# How a nanobody meets a dihydrofolate reductase, edit by edit

The target is dihydrofolate reductase from Cellulosilyticum, an enzyme that keeps folate in its working form. The binder is a nanobody. Structures and binding effects here are all computed estimates, and only experiments could confirm them.

Target sequence: MICLIAAVSKNNQIGLHNQMPWHIPEDLAYFREVTSGHTVIMGRKTFESIGKPLPHRTNMVLTTNPNFSAEGVVVLHSLNEALELCKTTTEAVFVIGGGEIYKAFLPFAEYLYITLIDEVVEGDTCFPDYQKDFQLIKSTCSKSQTSTGHYFFFTLWKRIGH

Starting nanobody: QVQLVESGGGLVQAGGSLRLSCAASGRTSGIVVMGWFRQAPGKEREFVAAIDLYFDLTYYADSVKGRFTISRDNAKNTVYLQMNSLKPEDTAVYYCAASRSWSYPQREESYKYWGQGTQVTVSS

Structure prediction before any mutation:
Amino acid sequence: MICLIAAVSKNNQIGLHNQMPWHIPEDLAYFREVTSGHTVIMGRKTFESIGKPLPHRTNMVLTTNPNFSAEGVVVLHSLNEALELCKTTTEAVFVIGGGEIYKAFLPFAEYLYITLIDEVVEGDTCFPDYQKDFQLIKSTCSKSQTSTGHYFFFTLWKRIGH
Amino acid sequence: QVQLVESGGGLVQAGGSLRLSCAASGRTSGIVVMGWFRQAPGKEREFVAAIDLYFDLTYYADSVKGRFTISRDNAKNTVYLQMNSLKPEDTAVYYCAASRSWSYPQREESYKYWGQGTQVTVSS
Repeated sequence: MICLIAAVSKNNQIGLHNQMPWHIPEDLAYFREVTSGHTVIMGRKTFESIGKPLPHRTNMVLTTNPNFSAEGVVVLHSLNEALELCKTTTEAVFVIGGGEIYKAFLPFAEYLYITLIDEVVEGDTCFPDYQKDFQLIKSTCSKSQTSTGHYFFFTLWKRIGH
Repeated sequence: QVQLVESGGGLVQAGGSLRLSCAASGRTSGIVVMGWFRQAPGKEREFVAAIDLYFDLTYYADSVKGRFTISRDNAKNTVYLQMNSLKPEDTAVYYCAASRSWSYPQREESYKYWGQGTQVTVSS
């Protein structure tokens, strides 16, 4: 089962210059809890941003570079390779970014875990358009506020017609 | 709004050990990474070690890997750098740094808050 997990701004941004322009402590704790014990899939640029595999997870890196390797990760060289691996398990597989990887996996995702941040931010990378194909099934208000005094929402979306 | 204070620097013989401390105060609730950088005379400031506060991932420059250990004490908002097997080339001013961003913990530009530095001198 393929899931996407992302933090998305009011203006649909997920990053600037290959960096996430915000990290909210409560959202980072949520990300850790939701993905712990599961397989995570990321692009090479996202892996390089973190610098190491995330502990307590199976870390997979999708890249077209045939010579890429890193200690503690499974390297995948095509979307089809990743999709075939996802068919071998009933457990959730979390796509954690970046923007190109979200776009590639969105057509195959059953669930989206989207933290909606009520802030407009500068960015050069958008989360793909999902609302026409997914229905909101859960929304939980944060306990903390952003630096501008707004609550944010942990939302769960399910593919329509599945 | 975040203050960082280093301590534990000093003079030590080659092969010796020192433990640096960095105490964070002020609005620390948004800090997700803390790290150590150093600057030797006539050189650019360079990365030494970092720790993220949510996954406890540790990062080390190749030149210190196996000799230095970064750790933290959440009860005191303090990060430590245990420096073992010190060499003359470890002589530098050591700076504590903190970031609200989890990305690229080995890069100087990722860090917004900086301490004043503490001198470490390793004599041969």

Residues are numbered sequentially along each chain. In the starting model, the binder's second and third loops (CDR2 and CDR3) do most of the work. From CDR2, Tyr54 and Phe55 lie over the target's Leu28, while Tyr59 reaches the backbone of Ile50. From CDR3, Trp102 rests against His23, Leu28, Ile50 and Leu54, and Tyr104 covers Gln19, Glu48 and Ser49. Val32, in CDR1, adds contact with Leu28.

Each variant below is compared with the reference, meaning the best design so far.

## 1. Ser29Leu + Tyr59Phe + Arg100Tyr + Ser101Pro

In the reference, Tyr59's side chain hydrogen-bonds to the target's Ile50 backbone and packs against Gly51 and Lys52. Ser29, Arg100 and Ser101 make only light contacts, with Pro25, His23, and Met20 and His23 respectively.

For this variant, predicted affinity relative to the reference falls sharply, so the reference stays. The model finds no reliable placement for the new residues. One likely factor is that Phe lacks the hydroxyl Tyr59 uses for its hydrogen bond.

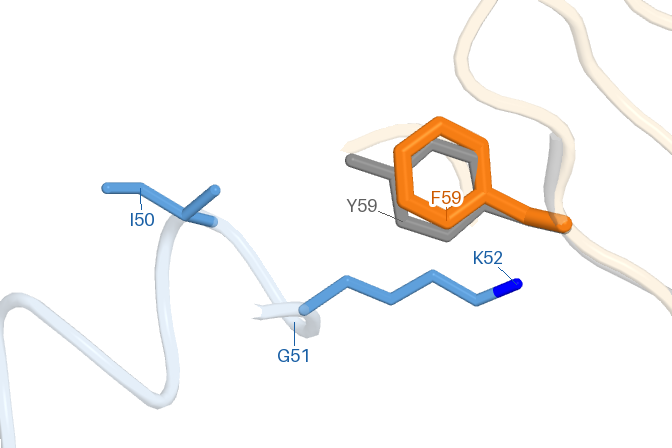
Tyr59Phe beside the target's Ile50, Gly51 and Lys52, with the old side chain in gray, the new one in orange and the target's residues in blue. Here and below, any dashes link polar atoms that lie close in one sampled model; the description keeps to bonds found in a majority of the models.

## 2. Ser101Tyr + Tyr104Gln

Ser101 lightly touches the target's Met20 and His23. Tyr104 packs against Gln19, Glu48 and Ser49, and its backbone hydrogen-bonds to that of Ser49.

With Ser101Tyr + Tyr104Gln, the predicted association with the target deteriorates badly, and the reference is kept. Neither new residue has a trustworthy modelled position. Gln gives up Tyr104's aromatic ring, which may cost packing, though the edits are not separated.

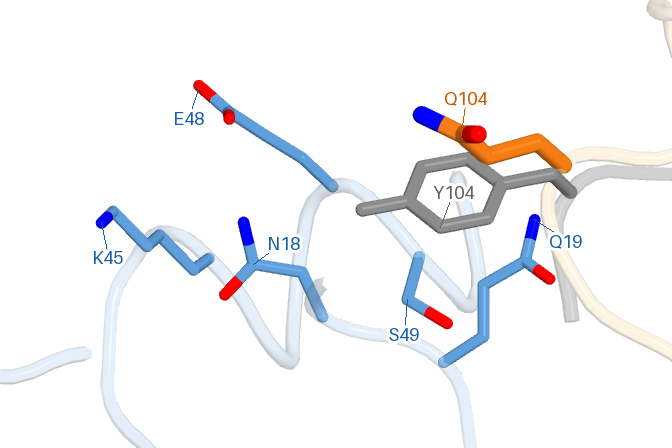
Tyr104Gln near the target's Asn18, Gln19, Lys45, Glu48 and Ser49.

## 3. Leu57Ser + Tyr59Leu

Leu57 packs on the target's Lys52 and Pro55. Its neighbor Tyr59 holds the Ile50 backbone through its side chain and covers Gly51 and Lys52.

Binding is evaluated computationally for this pair, which is predicted to hurt it severely; the reference is unchanged. The new contacts cannot be read with confidence. Both edits plausibly cost something: Ser is smaller and more polar than Leu, and Leu cannot replace Tyr59's hydrogen bond.

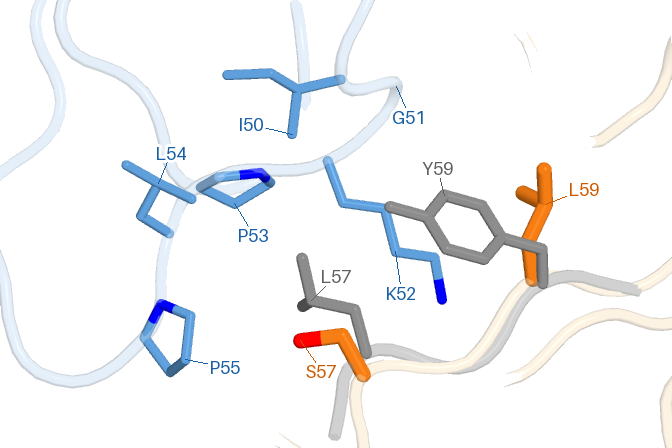
Leu57Ser and Tyr59Leu near the target's Ile50, Gly51, Lys52, Pro53, Leu54 and Pro55.

## 4. Tyr59Val + Ser103Thr

Tyr59 again starts with its Ile50 hydrogen bond and its packing on Gly51 and Lys52. Ser103, in CDR3, rests on the target's Gln19.

For the Tyr59Val + Ser103Thr variant, affinity is predicted to drop far below the reference, which therefore remains. The model is unsure where either new side chain goes. Val is smaller than Tyr and has no hydroxyl, a probable handicap at position 59.

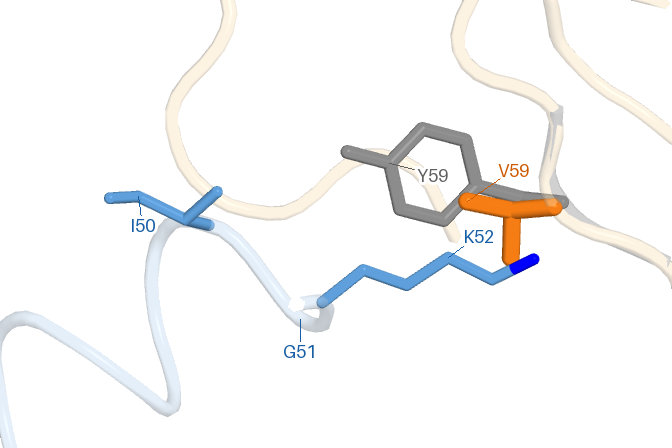
Tyr59Val beside the target's Ile50, Gly51 and Lys52.

## 5. Gly30Ser + Arg100Val

Both old residues sit at the margin of the contact: Gly30 grazes the target's Pro25, and Arg100 grazes His23.

With Gly30Ser + Arg100Val, the modelled association with the target improves, and this variant becomes the new reference. Ser30 has no lasting contact, while Val100 lightly meets Pro21, Trp22 and His23. A compact nonpolar side chain may suit that spot better than a charged one, but the contacts are too slight to settle it.

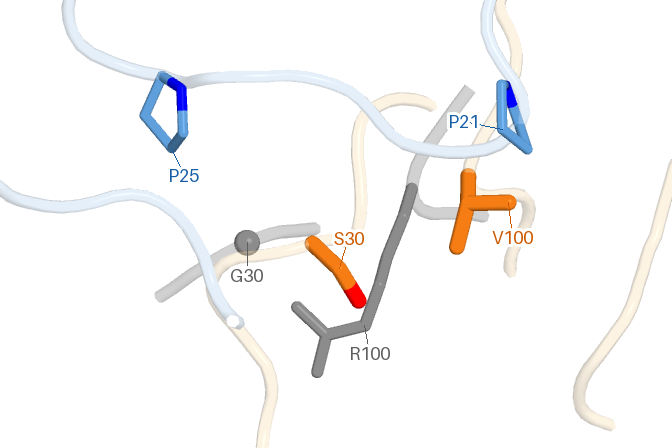
Gly30Ser and Arg100Val, with the target's Pro21 and Pro25.

## 6. Phe55Tyr + Ser103Trp

Phe55 packs on the target's Phe31, Arg32, Leu54, Pro55 and Arg57. Ser103's side chain now hydrogen-bonds to the backbone of Asn18.

Binding is evaluated in the model for this pair, which is expected to harm it greatly, so the reference holds its place. Neither replacement settles into a dependable pose. Tyr brings a polar hydroxyl to a partly nonpolar surface, which may contribute, but Ser103Trp could matter as much.

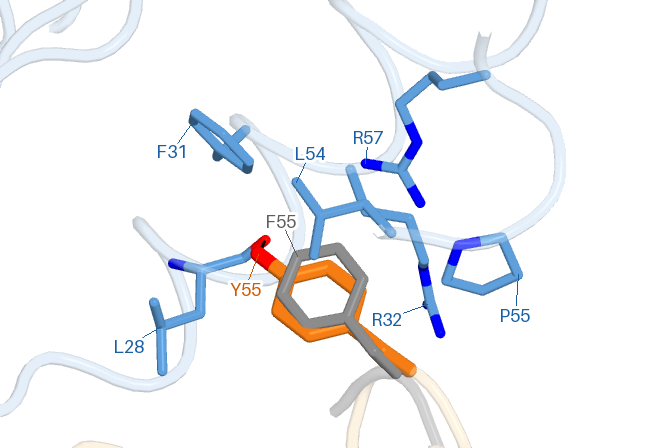
Phe55Tyr near the target's Leu28, Phe31, Arg32, Leu54, Pro55 and Arg57.

## 7. Asp52Asn + Leu53Ser + Thr58Tyr + Ser103Phe

Asp52 and Leu53 have no steady target contact. Thr58 hydrogen-bonds to Lys52 through its backbone, and Ser103 keeps its side-chain bond to the Asn18 backbone.

For this four-edit variant, predicted affinity rises relative to the reference, and the design is carried forward. Tyr58 preserves the backbone bond. Phe103 trades its predecessor's hydrogen bond for packing on Met20, Ser49 and Ile50, and Val100 now packs on His23. Phe55 loses Pro55 and Trp102 loses His23. The contacts do not show which edit deserves credit.

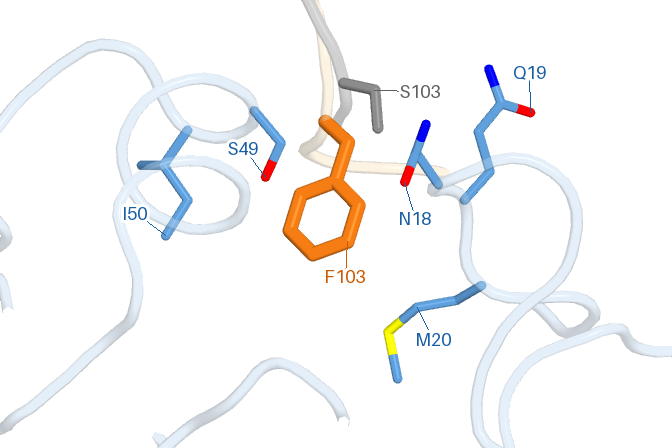
Ser103Phe near the target's Asn18, Gln19, Met20, Ser49 and Ile50.

## 8. Val32Phe + Val100Ser

Val32 packs on the target's Leu28, and Val100 on His23.

With Val32Phe + Val100Ser, the association is predicted to deteriorate, plainly but less drastically than in the worst cases above. The reference stays. Phe32 spreads over His23, Ile24, Pro25 and Leu28, and Ser100 adds a backbone hydrogen bond to His23, while Tyr54 loses Ala29. Contacts grow overall, so they do not explain the decline.

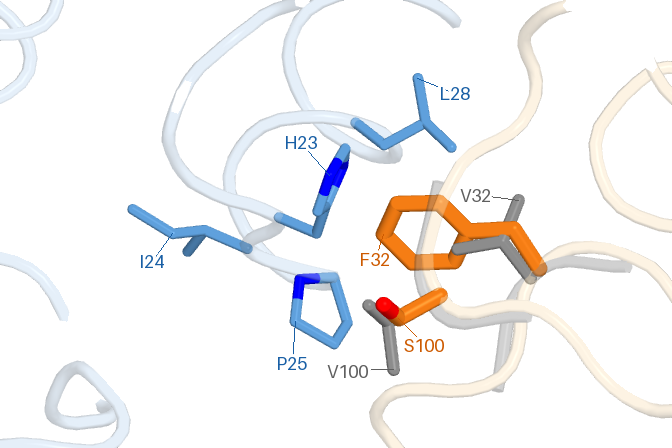
Val32Phe and Val100Ser near the target's His23, Ile24, Pro25 and Leu28.

## 9. Tyr58Thr + Phe103Met + Pro105Ala + Gln106Ile

Tyr58 holds Lys52 through its backbone, Phe103 packs on Met20, Ser49 and Ile50, and Pro105 skims Ser49 and Ile50. Gln106 has no steady contact.

Binding is evaluated by computation for this set, which is predicted to hurt it heavily; the reference is retained. Thr58 keeps the backbone bond, and Met103 swaps Ile50 for Gln19. Ala105 and Ile106 touch nothing steadily. Trp102 gains His23, but Tyr54, Phe55 and Tyr59 each lose a contact. These modest shifts do not clearly account for so large a drop.

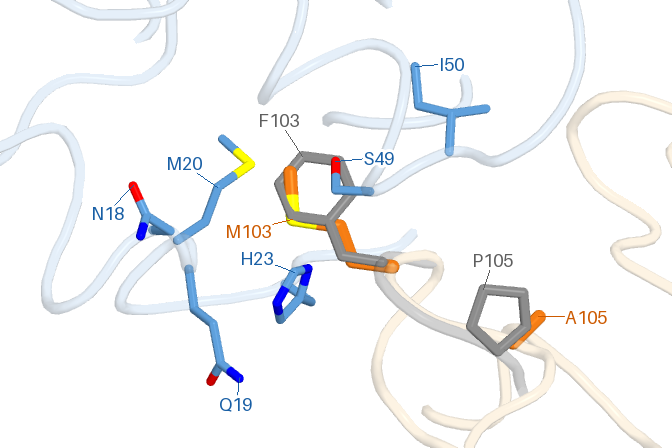
Phe103Met and Pro105Ala near the target's Asn18, Gln19, Met20, His23, Ser49 and Ile50.

## 10. Tyr54Lys + Tyr104Trp

Tyr54 packs on the target's Pro25, Leu28 and Ala29, and its backbone hydrogen-bonds to Arg32. Tyr104 packs on Ser49 and shares a backbone-to-backbone bond with it.

For the Tyr54Lys + Tyr104Trp variant, predicted affinity falls far below the reference, which is kept. The new arrangement is too uncertain to interpret. Lys54 would bring positive charge near the target's positive Arg32, a plausible penalty.

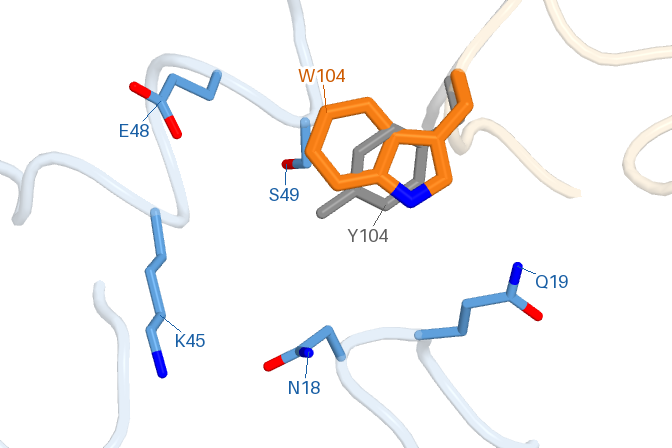
Tyr104Trp near the target's Asn18, Gln19, Lys45, Glu48 and Ser49.

## 11. Ser53Leu + Tyr58Thr + Val100Gly + Phe103Ser

Ser53 has no steady contact, Tyr58 bonds to Lys52 through its backbone, Val100 packs on His23, and Phe103 covers Met20, Ser49 and Ile50.

With these four edits, the modelled association worsens greatly, and the reference does not change. Leu53 stays without steady contact, and Thr58 retains its bond. Gly100 loses His23, Ser103 only brushes Ser49, and Tyr104 gains Glu48. Removing Val100's nonpolar side chain may be part of the cost.

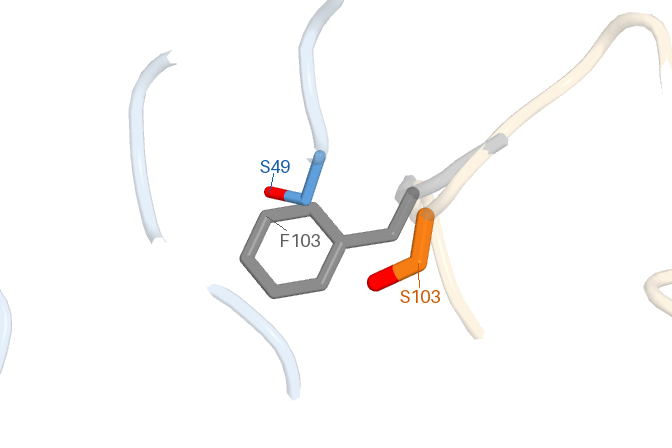
Phe103Ser beside the target's Ser49.

## 12. Ser29Met + Trp102Ser

Ser29 lightly touches Pro25. Trp102 packs on the target's Leu28, Phe31, Ile50 and Leu54.

Binding is evaluated in silico for this pair, which is predicted to damage it severely, leaving the reference in place. The binder shifts its pose. Met29 makes slight contact with Pro25 and Gln145, Ser102 merely grazes Ser49, and Phe55 and Tyr59 each lose a contact. Losing Trp's large aromatic surface is a likely contributor.

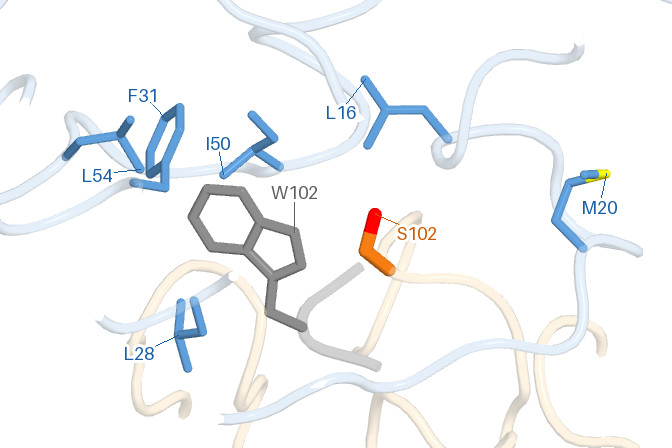
Trp102Ser near the target's Leu16, Met20, Leu28, Phe31, Ile50 and Leu54.

## 13. Phe55Leu + Phe103Ser

Phe55 packs on the target's Leu28, Phe31, Arg32, Leu54 and Arg57. Phe103 packs on Met20, Ser49 and Ile50.

For the Phe55Leu + Phe103Ser variant, predicted affinity rises above the reference, and it takes over that role. Leu55 keeps only Leu28 and Phe31, and Ser103 only lightly touches Gln19, Met20 and Ser49. Elsewhere, Val32 gains His23 and Pro25, and Asp56 forms a salt bridge with Arg32, while Tyr54 and Tyr59 lose some contacts. The new pairing of opposite charges may help offset the lost packing.

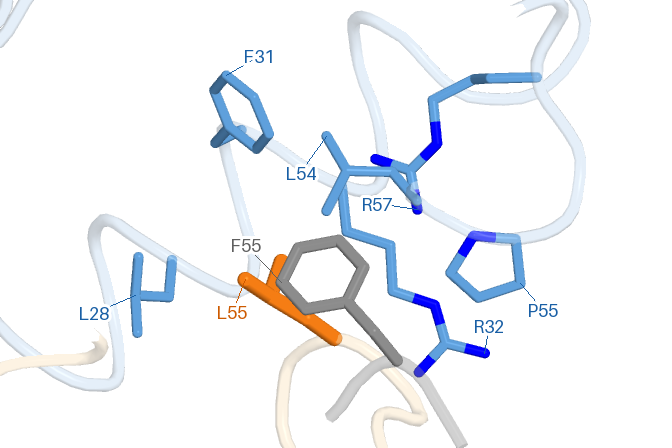
Phe55Leu near the target's Leu28, Phe31, Arg32, Leu54, Pro55 and Arg57.

## 14. Ser53Gly + Leu57Phe

Ser53 grazes the target's Arg32. Leu57 packs on Lys52, Leu54 and Pro55.

With Ser53Gly + Leu57Phe, the association is predicted to deteriorate profoundly, and the reference stands. The model gives no secure position for either new residue. Phe is bulkier than Leu and may fit poorly at position 57, though the glycine edit could also contribute.

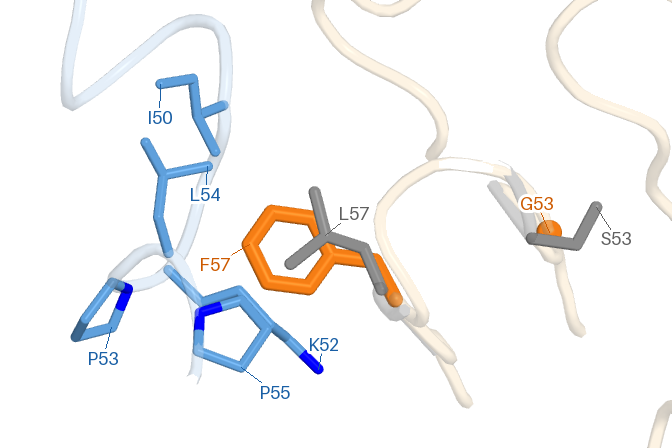
Ser53Gly and Leu57Phe near the target's Ile50, Lys52, Pro53, Leu54 and Pro55.

## 15. Asp56Tyr + Tyr59Leu

Asp56 forms the salt bridge with the target's Arg32. Tyr59's side chain bonds to the Ile50 backbone and packs on Lys52.

Binding is evaluated computationally for this pair, which is predicted to impair it drastically, so the reference is not replaced. The new contacts remain unresolved. Tyr lacks the negative charge that pairs with Arg32, and Leu lacks Tyr59's hydroxyl; either loss could matter.

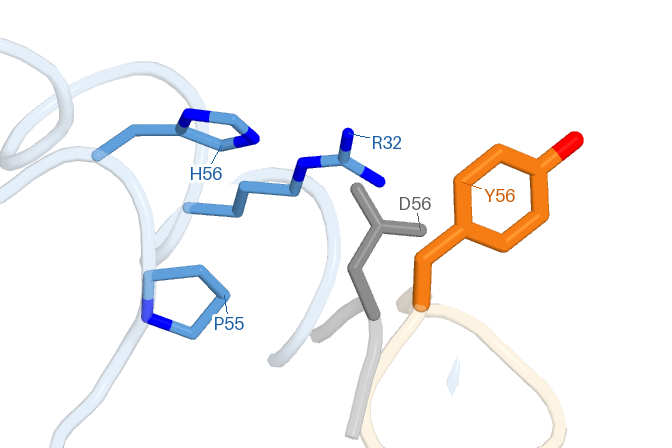
Asp56Tyr near the target's Arg32, Pro55 and His56.

## The best design

The best design is the Phe55Leu + Phe103Ser variant, predicted to bind far better than the start. It differs from the start by Gly30Ser, Asp52Asn, Leu53Ser, Phe55Leu, Thr58Tyr and Arg100Val; position 103 is back to its original Ser.

Best design: QVQLVESGGGLVQAGGSLRLSCAASGRTSSIVVMGWFRQAPGKEREFVAAINSYLDLYYYADSVKGRFTISRDNAKNTVYLQMNSLKPEDTAVYYCAASVSWSYPQREESYKYWGQGTQVTVSS

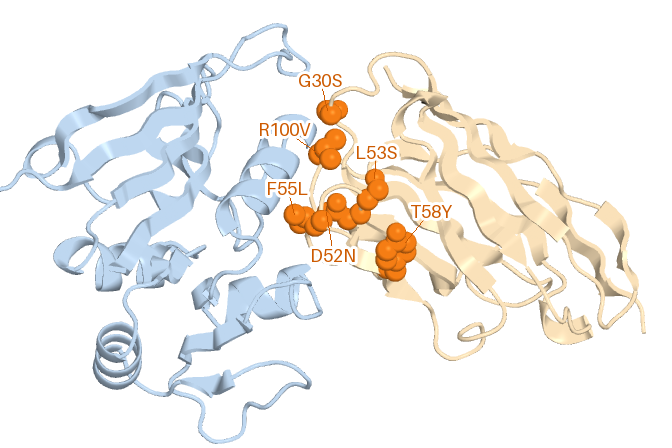
The whole complex, with the target in pale blue, the binder in pale orange and the side chains that differ from the start as orange spheres.

## What this target wants from a binder

The predictions favor nonpolar and aromatic side chains over the target's Pro25, Leu28, Phe31 and Ile50. Trp102 and Tyr54 serve this surface, and their single replacements, Ser and Lys, both appear in much weaker variants. Val32 does well here, and a larger Phe brings no demonstrated gain. At position 55, Leu appears in an improved variant and Tyr in a poor one.

Tyr59 is the most consistent lesson: Phe, Leu and Val all accompany large predicted losses, so its side-chain bond to the Ile50 backbone looks worth keeping. Leu57 also looks well matched, since both Ser and Phe coincide with steep declines. Tyr104 is best left alone, as neither Gln nor Trp fares well. Asp56 offers a negative charge to Arg32, and Val100 seems preferable to Arg, Tyr, Ser or Gly beside His23.

Position 103 is less clear. Ser and Phe both occur in improved designs, and Ser also occurs in a poor one. Every variant combines edits, so these remain leanings. The predictions advise against giving up Tyr59's hydroxyl, Trp102's aromatic bulk or Asp56's charge, and against placing positive charge near Arg32.